The surface that this binder covers on YwnH, a putative bacterial phosphinothricin acetyltransferase, takes in part of a β-sheet, the adjoining loops and the helices on either side. The binder is a miniprotein of 90 residues.

Target sequence: MTADTEPVSVEDRRQWFLNHSEKRPLYVKTDEDGNIYGWLSFETFYGRPAYNGTVEMSIYLNQDYRGKGLGSLFLQEAIDLAPSLGIRTLLAFIFGHNEASIRLFKKHGFETWGHLPRIAEMDGSRYDLDILGKEL

Starting binder: QDKLIPVVFPRPKGGSSEEEYLYYLARTIYTILKEFGIDVDKDELYKFKTYKDFKKKVEKILKKNGNNKAAWNVVTQILKLFEAYFKLNQ

Backbone model:
């Protein structure tokens, strides 16, 4: 879901789009020619008033745009944007085997705050989930 | 010169109308047009009651700015996403 996730289909993403609001918008990233190559989302964590300053952040890049340093630039842009939305804590939920994404987020000041072994199940396999956090 | 553009397609509240839903699409399209240098009267995008009429207006704006291929590209992609993701029944 974070930097390496490809959309499965437009239909599968419909509910995800519907869950965003003015306070926690979805962003698209475009090049100069208007090609959309990435997505940034801030999703409410738990939805209770005590957590209003905390969000789950997700970044997606189209595979044709990966490996070009764009992920680092995009992640920093998201971090810089977050305070204007009233966000004080960023969480990123990254599969534990996604070493590239974990390194990328740690390079930008995220730290491992949690590790949940084998909590995710996809295509008949179980995956660890790392929770990376950053205070702004 | 890459751009980061907010996209808000919130579920309409309270047994929503197509008009309410179109408000958020109009805001997204207005933002895109402005980011790509197309100056439109904000009020001209927010008053449509159907997607069909809204889309016709957007297409007219794009035709008047036909040399702005980047705006065409991003706007048509957003409209396509809206059509696919929301399947308007209203």
């Amino acid at each position: 879901m974070t930097a390496d996730t490809e959309p499965v289909s437009v239909e599968d993403r419909r509910q995800w789009f519907l869950n965003h609001s003015e306070k926690r918008p979805l962003y698209v990233k475009t090049d100069e020619d208007g090609n959309i190559y990435g997505w940034l989302s801030f999703e409410t964590f738990y939805g209770r008033p005590a957590y209003n300053g905390t969000v789950e952040m997700s970044i997606y890049l189209n595979q044709d745009y990966r490996g070009k340093g764009l992920g680092s630039l995009f992640l920093q842009e998201a971090i810089d944007l977050a305070p204007s939305l009233g966000i004080r804590t960023l969480l990123a939920f990254i599969f534990g085997h996604n070493e590239a994404s974990i390194r990328l987020f740690k390079k930008h000041g995220f730290e491992t705050w949690g590790h949940l072994p084998r909590i995710a199940e996809m295509d008949g396999s179980r995956y660890d989930l790392d929770i990376l956090g950053k205070e702004l | 010169q890459d751009k980061l553009i907010p996209v808000v397609f919130p579920r309409p509240k309270g047994g929503s109308s197509e008009e309410e839903y179109l408000y958020y699409l109009a805001r997204t399209i207005y933002t895109i047009l402005k980011e790509f240098g197309i100056d439109v009267d904000k009020d001209e995008l927010y008053k449509f009651k159907t997607y069909k009429d809204f889309k016709k207006k957007v297409e007219k704006i794009l035709k008047k700015n036909g040399n702005n291929k980047a705006a065409w590209n991003v706007v048509t992609q957003i409209l396509k996403l809206f059509e696919a993701y929301f399947k308007l029944n209203q």

All structures here are computed, and calculation, not measurement, decides whether an edit strengthens binding, weakens it or leaves it alone. Each variant is made from the best design so far, called the template. Edited residues belong to the binder, and the residues they touch belong to the target.

Problem. Asp2 hydrogen-bonds to target Tyr37 and touches Thr30 and Asp31, Lys3 pairs backbones with Thr30, Tyr85 covers Val10, Arg13, Arg14 and Phe17, and Lys87 has no steady partner. What do Asp2Tyr, Lys3Ala, Tyr85Phe and Lys87Glu do?

Solution. Computed binding goes down. Ala3 keeps the backbone pairing, but Tyr2 loses the hydrogen bond while reaching target Leu70, and Phe85 touches only Arg14. Either loss could contribute.

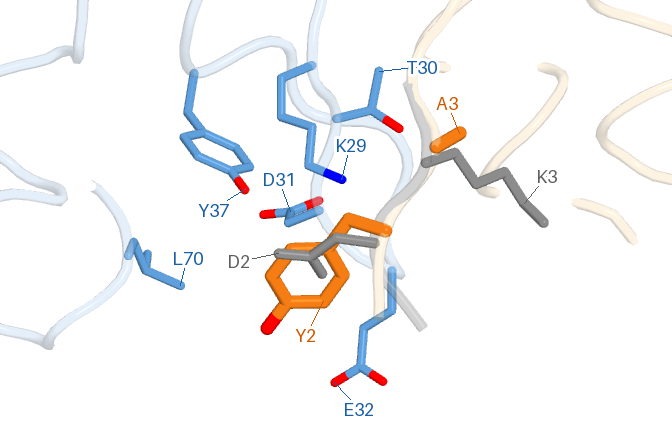
Asp2Tyr and Lys3Ala near target Thr30, Asp31 and Tyr37, with old side chains gray, new ones orange and target residues blue. These views use one predicted model apiece and draw its polar contacts as dashes; the text counts only contacts that most of the models share.

Problem. What happens when Tyr85His alone shrinks the ring lying against target Val10, Arg13, Arg14 and Phe17?

Solution. Predicted binding is about the same, and the template stays. His85 touches only Phe17, suggesting that the tyrosine's other contacts add little.

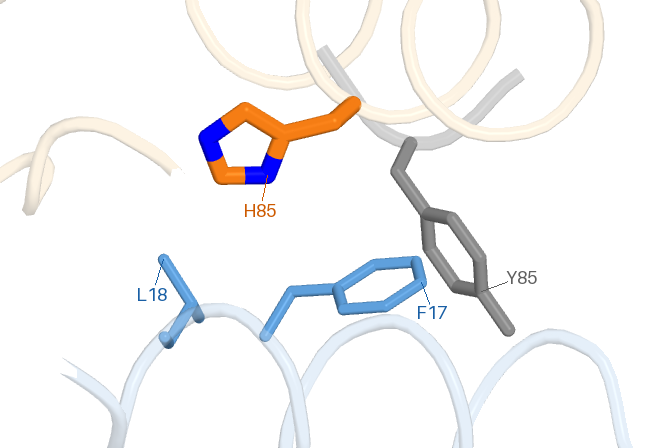
Tyr85His beside target Phe17 and Leu18, with the old binder laid onto the new pose.

Problem. Ile5 pairs backbones with target Val28, Pro10 grazes Leu18 and His20, and Gln77 hydrogen-bonds to the Gly34 backbone while resting on Ile36. How do Ile5Ala, Pro10Ser and Gln77Leu fare?

Solution. They bring a large predicted loss. The binder cannot be placed reliably, and this variant alone cannot show which edit is responsible.

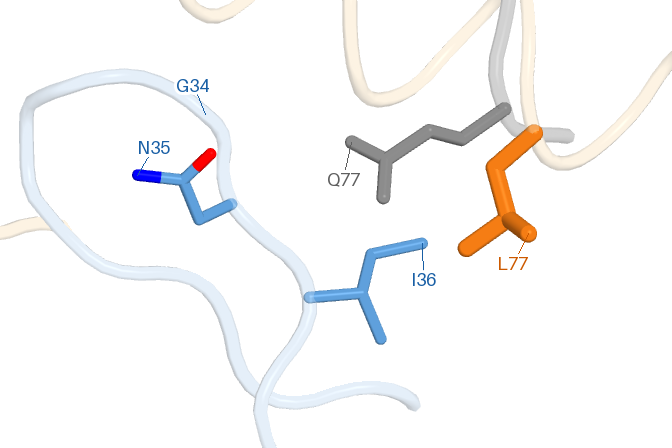
Gln77Leu near target Gly34, Asn35 and Ile36, overlaid on the template's pose.

Problem. What does Gln77Leu do by itself, at the contact with target Gly34 and Ile36?

Solution. It is predicted to destabilize the complex greatly, leaving no dependable pose. Leucine has no side-chain amide, so the hydrogen bond to the target's backbone is probably an important anchor.

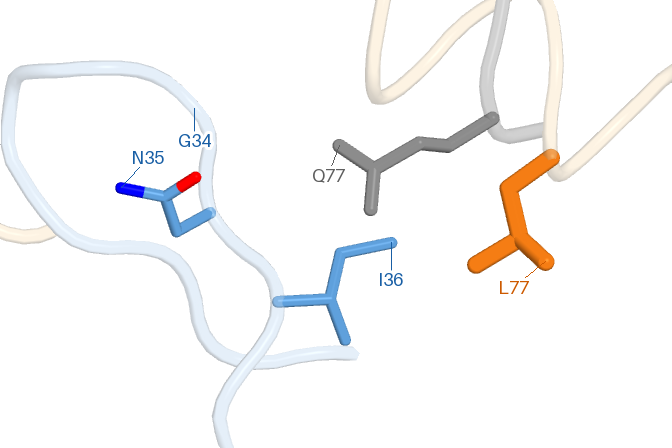
Gln77Leu beside target Gly34, Asn35 and Ile36.

Problem. Leu4, on the binder's strand, sits among target Tyr27, Lys29, Phe74 and Glu77. What follows from Leu4Phe?

Solution. Computed binding falls sharply, and the binder's placement becomes uncertain. Both residues are hydrophobic, so shape is the likely issue: a rigid ring may not fit where leucine does.

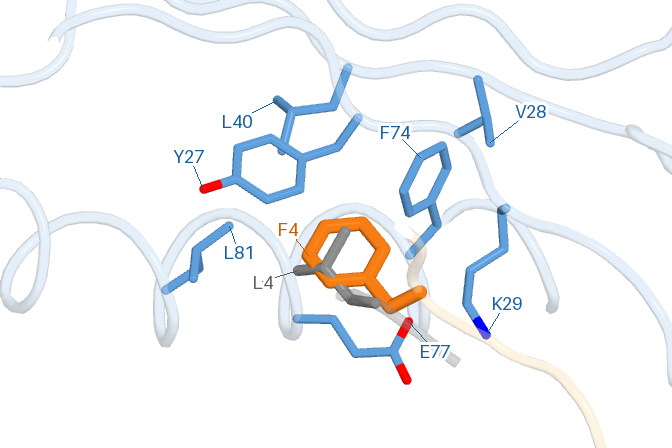
Leu4Phe among target Tyr27, Lys29, Phe74 and Glu77.

Problem. Arg11, in a binder loop, only brushes target Leu18. What is the effect of Arg11Leu?

Solution. The variant is predicted to bind much more weakly, with no settled pose. So slight a contact does not explain the result.

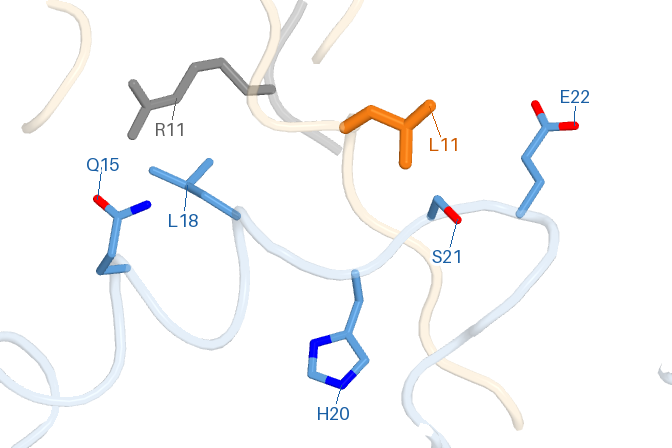
Arg11Leu near target Gln15, Leu18 and Glu22, overlaid on the template's pose.

Problem. Lys3 and Ile5 pair with the backbone of target Thr30 and Val28, while Tyr21 grazes Leu18. What do Lys3Ser, Ile5Glu and Tyr21Arg do?

Solution. The predicted loss is large, and no trustworthy pose emerges. Glutamate favors strands less than isoleucine does and may weaken the pairing, though its share is not isolated.

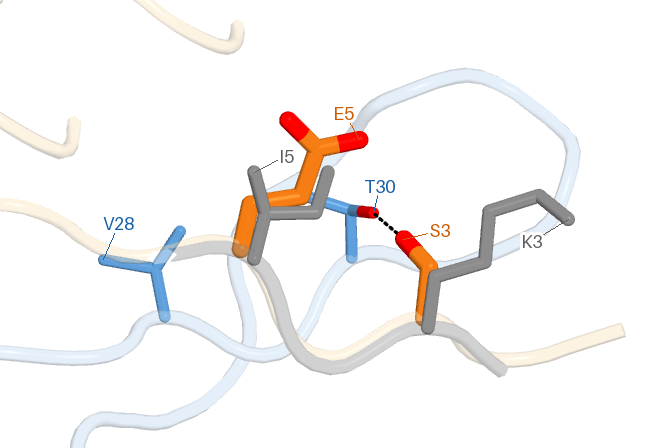
Ile5Glu and Lys3Ser beside target Val28 and Thr30.

Problem. Ala70, on the binder's fourth helix, rests against target Asp33. How does Ala70Leu fare?

Solution. Computed binding drops steeply, without a reliable pose. The helix may approach this target loop too closely to accommodate leucine.

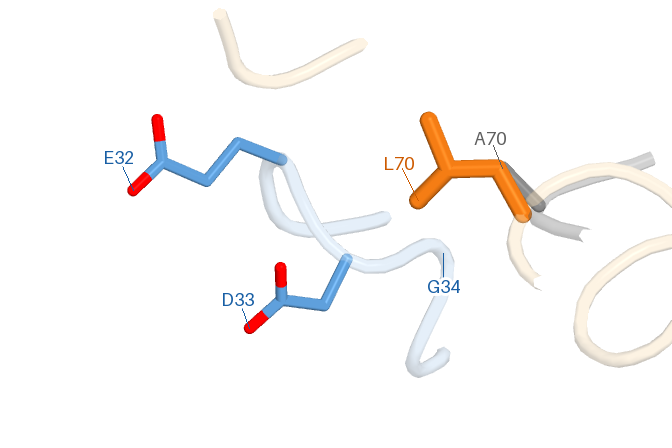
Ala70Leu beside target Glu32, Asp33 and Gly34.

Problem. Gln1 makes a backbone hydrogen bond to target Glu32, Pro6 touches Tyr27, Pro10 skims Leu18 and His20, and Leu81 lies on Trp39. What comes of Gln1His, Pro6Gly, Pro10Ala and Leu81Lys?

Solution. Together they are predicted to destabilize the complex severely, and its geometry is unresolved. Losing prolines may loosen the chain, and lysine may put a charge on a nonpolar surface.

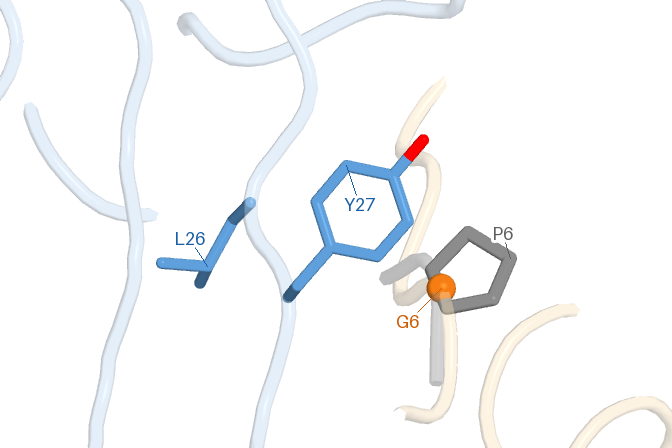
Pro6Gly beside target Leu26 and Tyr27.

Problem. What does Leu4Tyr do where leucine meets target Tyr27, Lys29, Phe74 and Glu77?

Solution. This variant is predicted to bind far more weakly and cannot be positioned with confidence. As with phenylalanine, the ring seems a poor fit, and a hydroxyl offers no rescue.

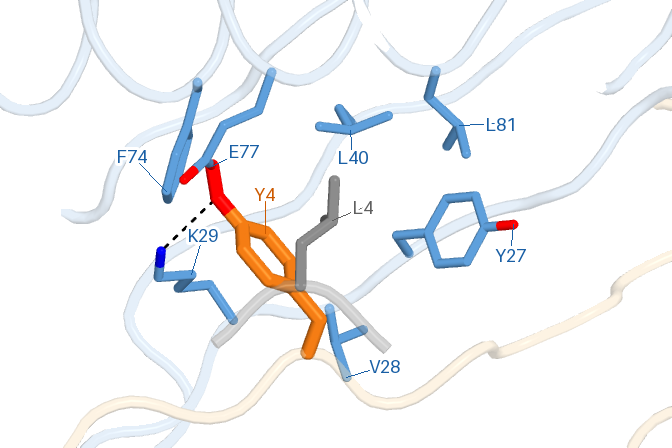
Leu4Tyr among target Tyr27, Lys29, Phe74 and Glu77.

Problem. Val7 pairs backbones with target Leu26 and leans on Val28. What happens with Val7Pro?

Solution. A large predicted loss follows, with no clear pose. Proline lacks a backbone NH and restricts the chain's angles, which probably disrupts strand pairing.

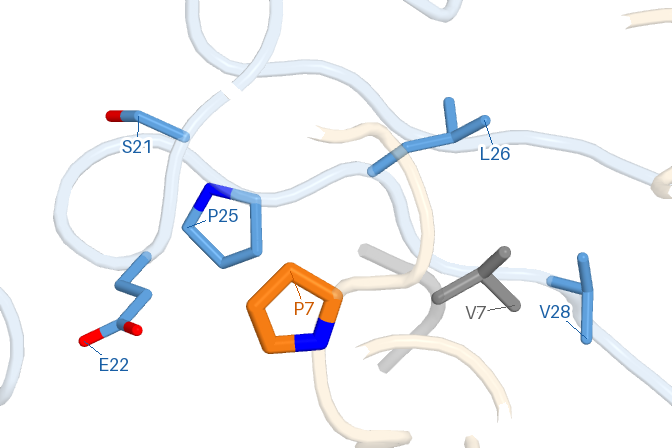
Val7Pro near target Leu26 and Val28, overlaid on the template's pose.

Problem. Tyr24 hydrogen-bonds to target Glu22, Phe36 touches Gly34, and Phe86 touches Leu18. How do Tyr24Phe, Phe36Leu and Phe86Leu fare?

Solution. Computed binding goes down, and the pose is uncertain. Phe24 lacks the hydrogen-bonding hydroxyl and the leucines offer less surface, so several causes are plausible.

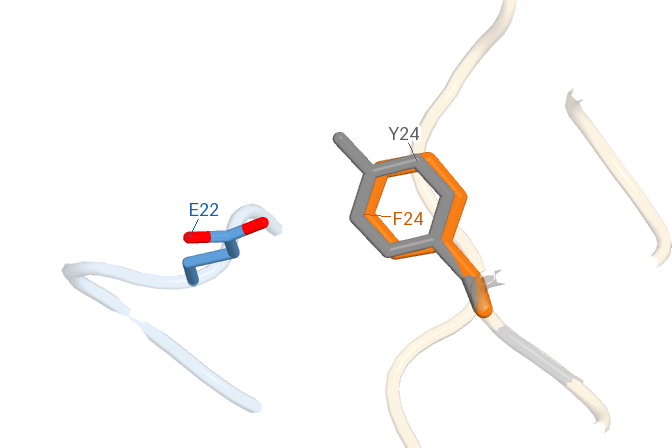
Tyr24Phe near target Glu22, overlaid on the template's pose.

Problem. Tyr21 grazes target Leu18, Phe36 meets Gly34, Ile78 meets Ile36, and Leu81 meets Trp39. What do Tyr21Ile, Phe36Tyr, Ile78Met and Leu81Ile do?

Solution. They are predicted to stabilize the complex, and all four enter the template. Ile21 touches target Arg14, Tyr36 hydrogen-bonds to Thr30, Met78 reaches Val28, and Ile81 spans Phe17 and Trp39, although binder Arg27 loses its packing against Glu22. The added hydroxyl and rearranged hydrophobic contacts may both help, but no edit can be credited alone.

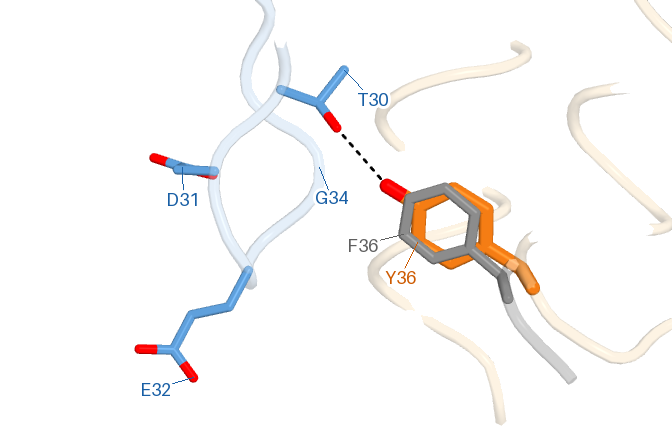
Phe36Tyr beside target Thr30, Asp31, Glu32 and Gly34.

Problem. In this template, Gln1 touches target Glu32, Phe9 has no steady partner, and Tyr85 rests on Arg13 and Phe17. What follows from Gln1Arg, Phe9Pro and Tyr85Leu?

Solution. The result is a predicted gain, and this variant becomes the template. Arg1 forms a salt bridge with Glu32, Pro9 meets target His20 and Ser21, and Leu85 keeps the tyrosine's partners. Binder Tyr24 and Phe82 also close onto target Phe17, so charge pairing and better burial of that ring may share the credit.

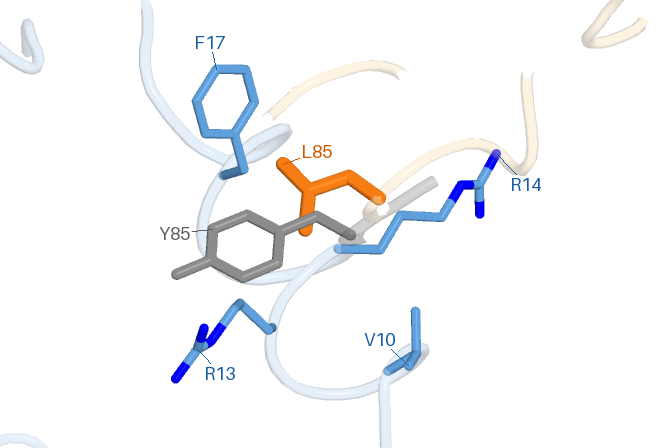
Tyr85Leu beside target Val10, Arg13, Arg14 and Phe17.

Problem. Lys3 pairs with target Thr30, Leu4 fills the site around Tyr27 and Phe74, Ala70 touches Asp33, and Leu85 touches Arg13 and Phe17. What about Lys3Glu, Leu4Ile, Ala70Val and Leu85His?

Solution. Predicted binding is much weaker, with no reliable placement. The β-branched residues at binder positions 4 and 70 are reasonable suspects, since both positions are sensitive to single edits.

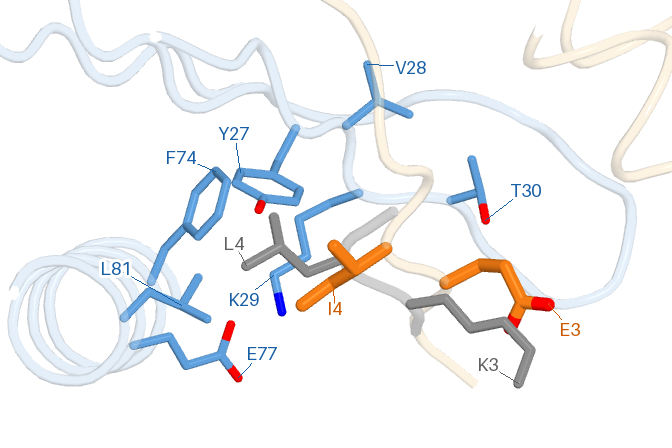
Leu4Ile and Lys3Glu near target Tyr27, Lys29, Thr30 and Phe74.

Problem. Arg1 forms a salt bridge with target Glu32, Leu4 contacts Tyr27, Lys29, Phe74 and Glu77, Val8 touches Ser21 and Glu22, and Ser16 lacks a steady contact. What do Arg1Ile, Leu4Ile, Val8Trp and Ser16Leu do?

Solution. The variant is predicted to bind more weakly. Trp8 adds target His20, Pro25 and Tyr27, and Leu16 reaches Leu18. However, Ile1 holds Glu32 only by a backbone hydrogen bond, Ile4 retains only Tyr27, and binder Met78 leaves Val28. The new contacts apparently fail to offset these losses.

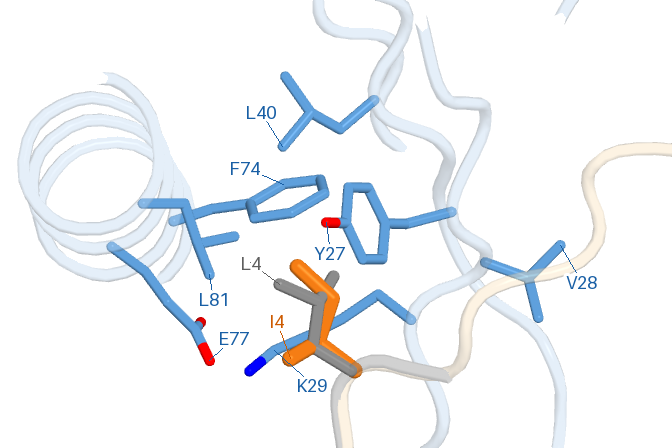
Leu4Ile among target Tyr27, Lys29, Phe74 and Glu77.

Problem. Ala70 touches Asp33 in an acidic target loop. What is the effect of Ala70Lys?

Solution. Computed binding goes far down. Lys70 touches target Glu32 and Asp33 and hydrogen-bonds to the Glu32 backbone, while binder Tyr24 loses target Phe17. The local contacts do not explain the loss, though a long side chain might shift the binder despite its complementary charge.

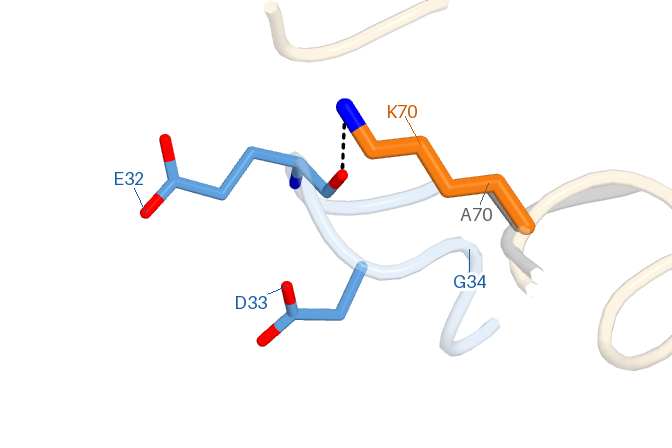
Ala70Lys beside target Glu32, Asp33 and Gly34.

Problem. Val7 now touches target Phe17, Leu26 and Val28, and pairs backbones with Leu26. How does Val7Leu fare?

Solution. The variant is predicted to bind more tightly and becomes the template. Leu7 keeps the same partners and backbone bond, while binder Ile21 gains contact with target Leu18, and binder Ile81 with Phe17. The longer side chain probably fills this hydrophobic patch better.

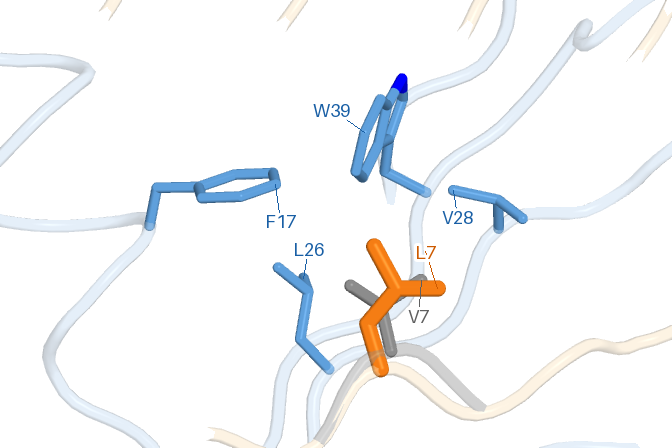
Val7Leu among target Phe17, Leu26, Val28 and Trp39.

Problem. Arg1 now only skims target Asp31 and Glu32, Lys3 pairs with Thr30, and Phe82 touches Phe17. Leu85 touches Arg13 and Phe17 and makes a backbone hydrogen bond to Arg14. What comes of Arg1Gln, Lys3Glu, Phe82Ile and Leu85Glu?

Solution. They bring a large predicted loss and no dependable pose. Removing a ring and adding a charge beside target Phe17 may spoil its hydrophobic cover, though the edits are not separated.

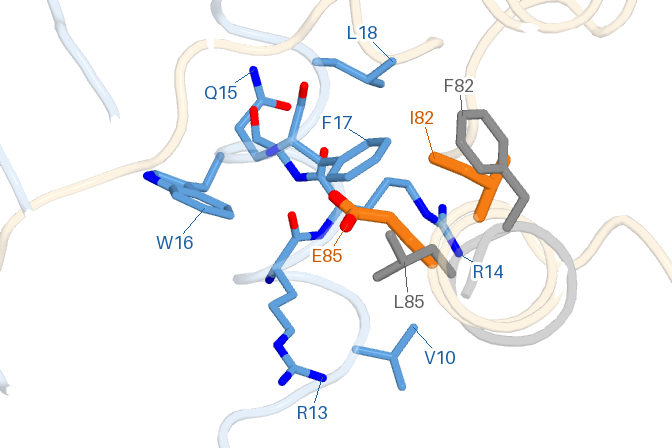
Leu85Glu and Phe82Ile near target Arg13, Arg14 and Phe17, overlaid on the template's pose.

The best design carries Gln1Arg, Val7Leu, Phe9Pro, Tyr21Ile, Phe36Tyr, Ile78Met, Leu81Ile and Tyr85Leu. It is predicted to bind far more tightly than the start, with a confidently modelled interface.

Final binder: RDKLIPLVPPRPKGGSSEEEILYYLARTIYTILKEYGIDVDKDELYKFKTYKDFKKKVEKILKKNGNNKAAWNVVTQMLKIFEALFKLNQ

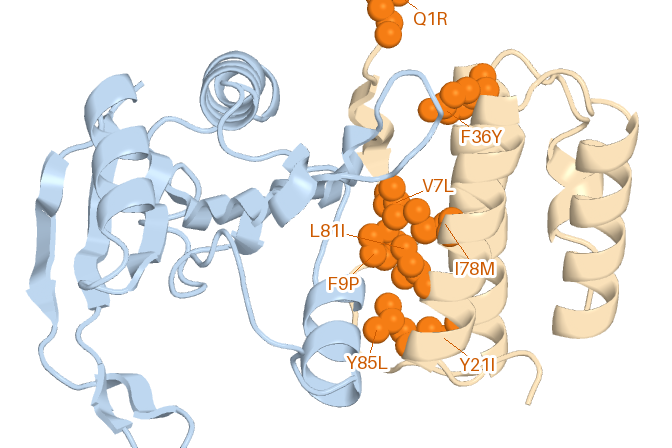
The final complex, with the target pale blue, the binder pale orange and side chains that differ from the start as orange spheres.

The predictions favor a binder strand whose positions 3, 5 and 7 pair with the backbone of target Thr30, Val28 and Leu26, with leucine at positions 4 and 7. Against the target's acidic loop, they favor a small Ala70 and a Gln77 that hydrogen-bonds to backbone. Grouped edits also support, less directly, nonpolar side chains at 78, 81, 82 and 85 over target Val28, Trp39 and Phe17, and a binder Tyr36 that bonds to Thr30.

They disfavor aromatic rings at binder position 4, proline at 7, bulk at 70, and leucine in place of Gln77 or Arg11. Charged residues facing target Phe17 and Trp39 also look unfavorable, although they appear only alongside other edits.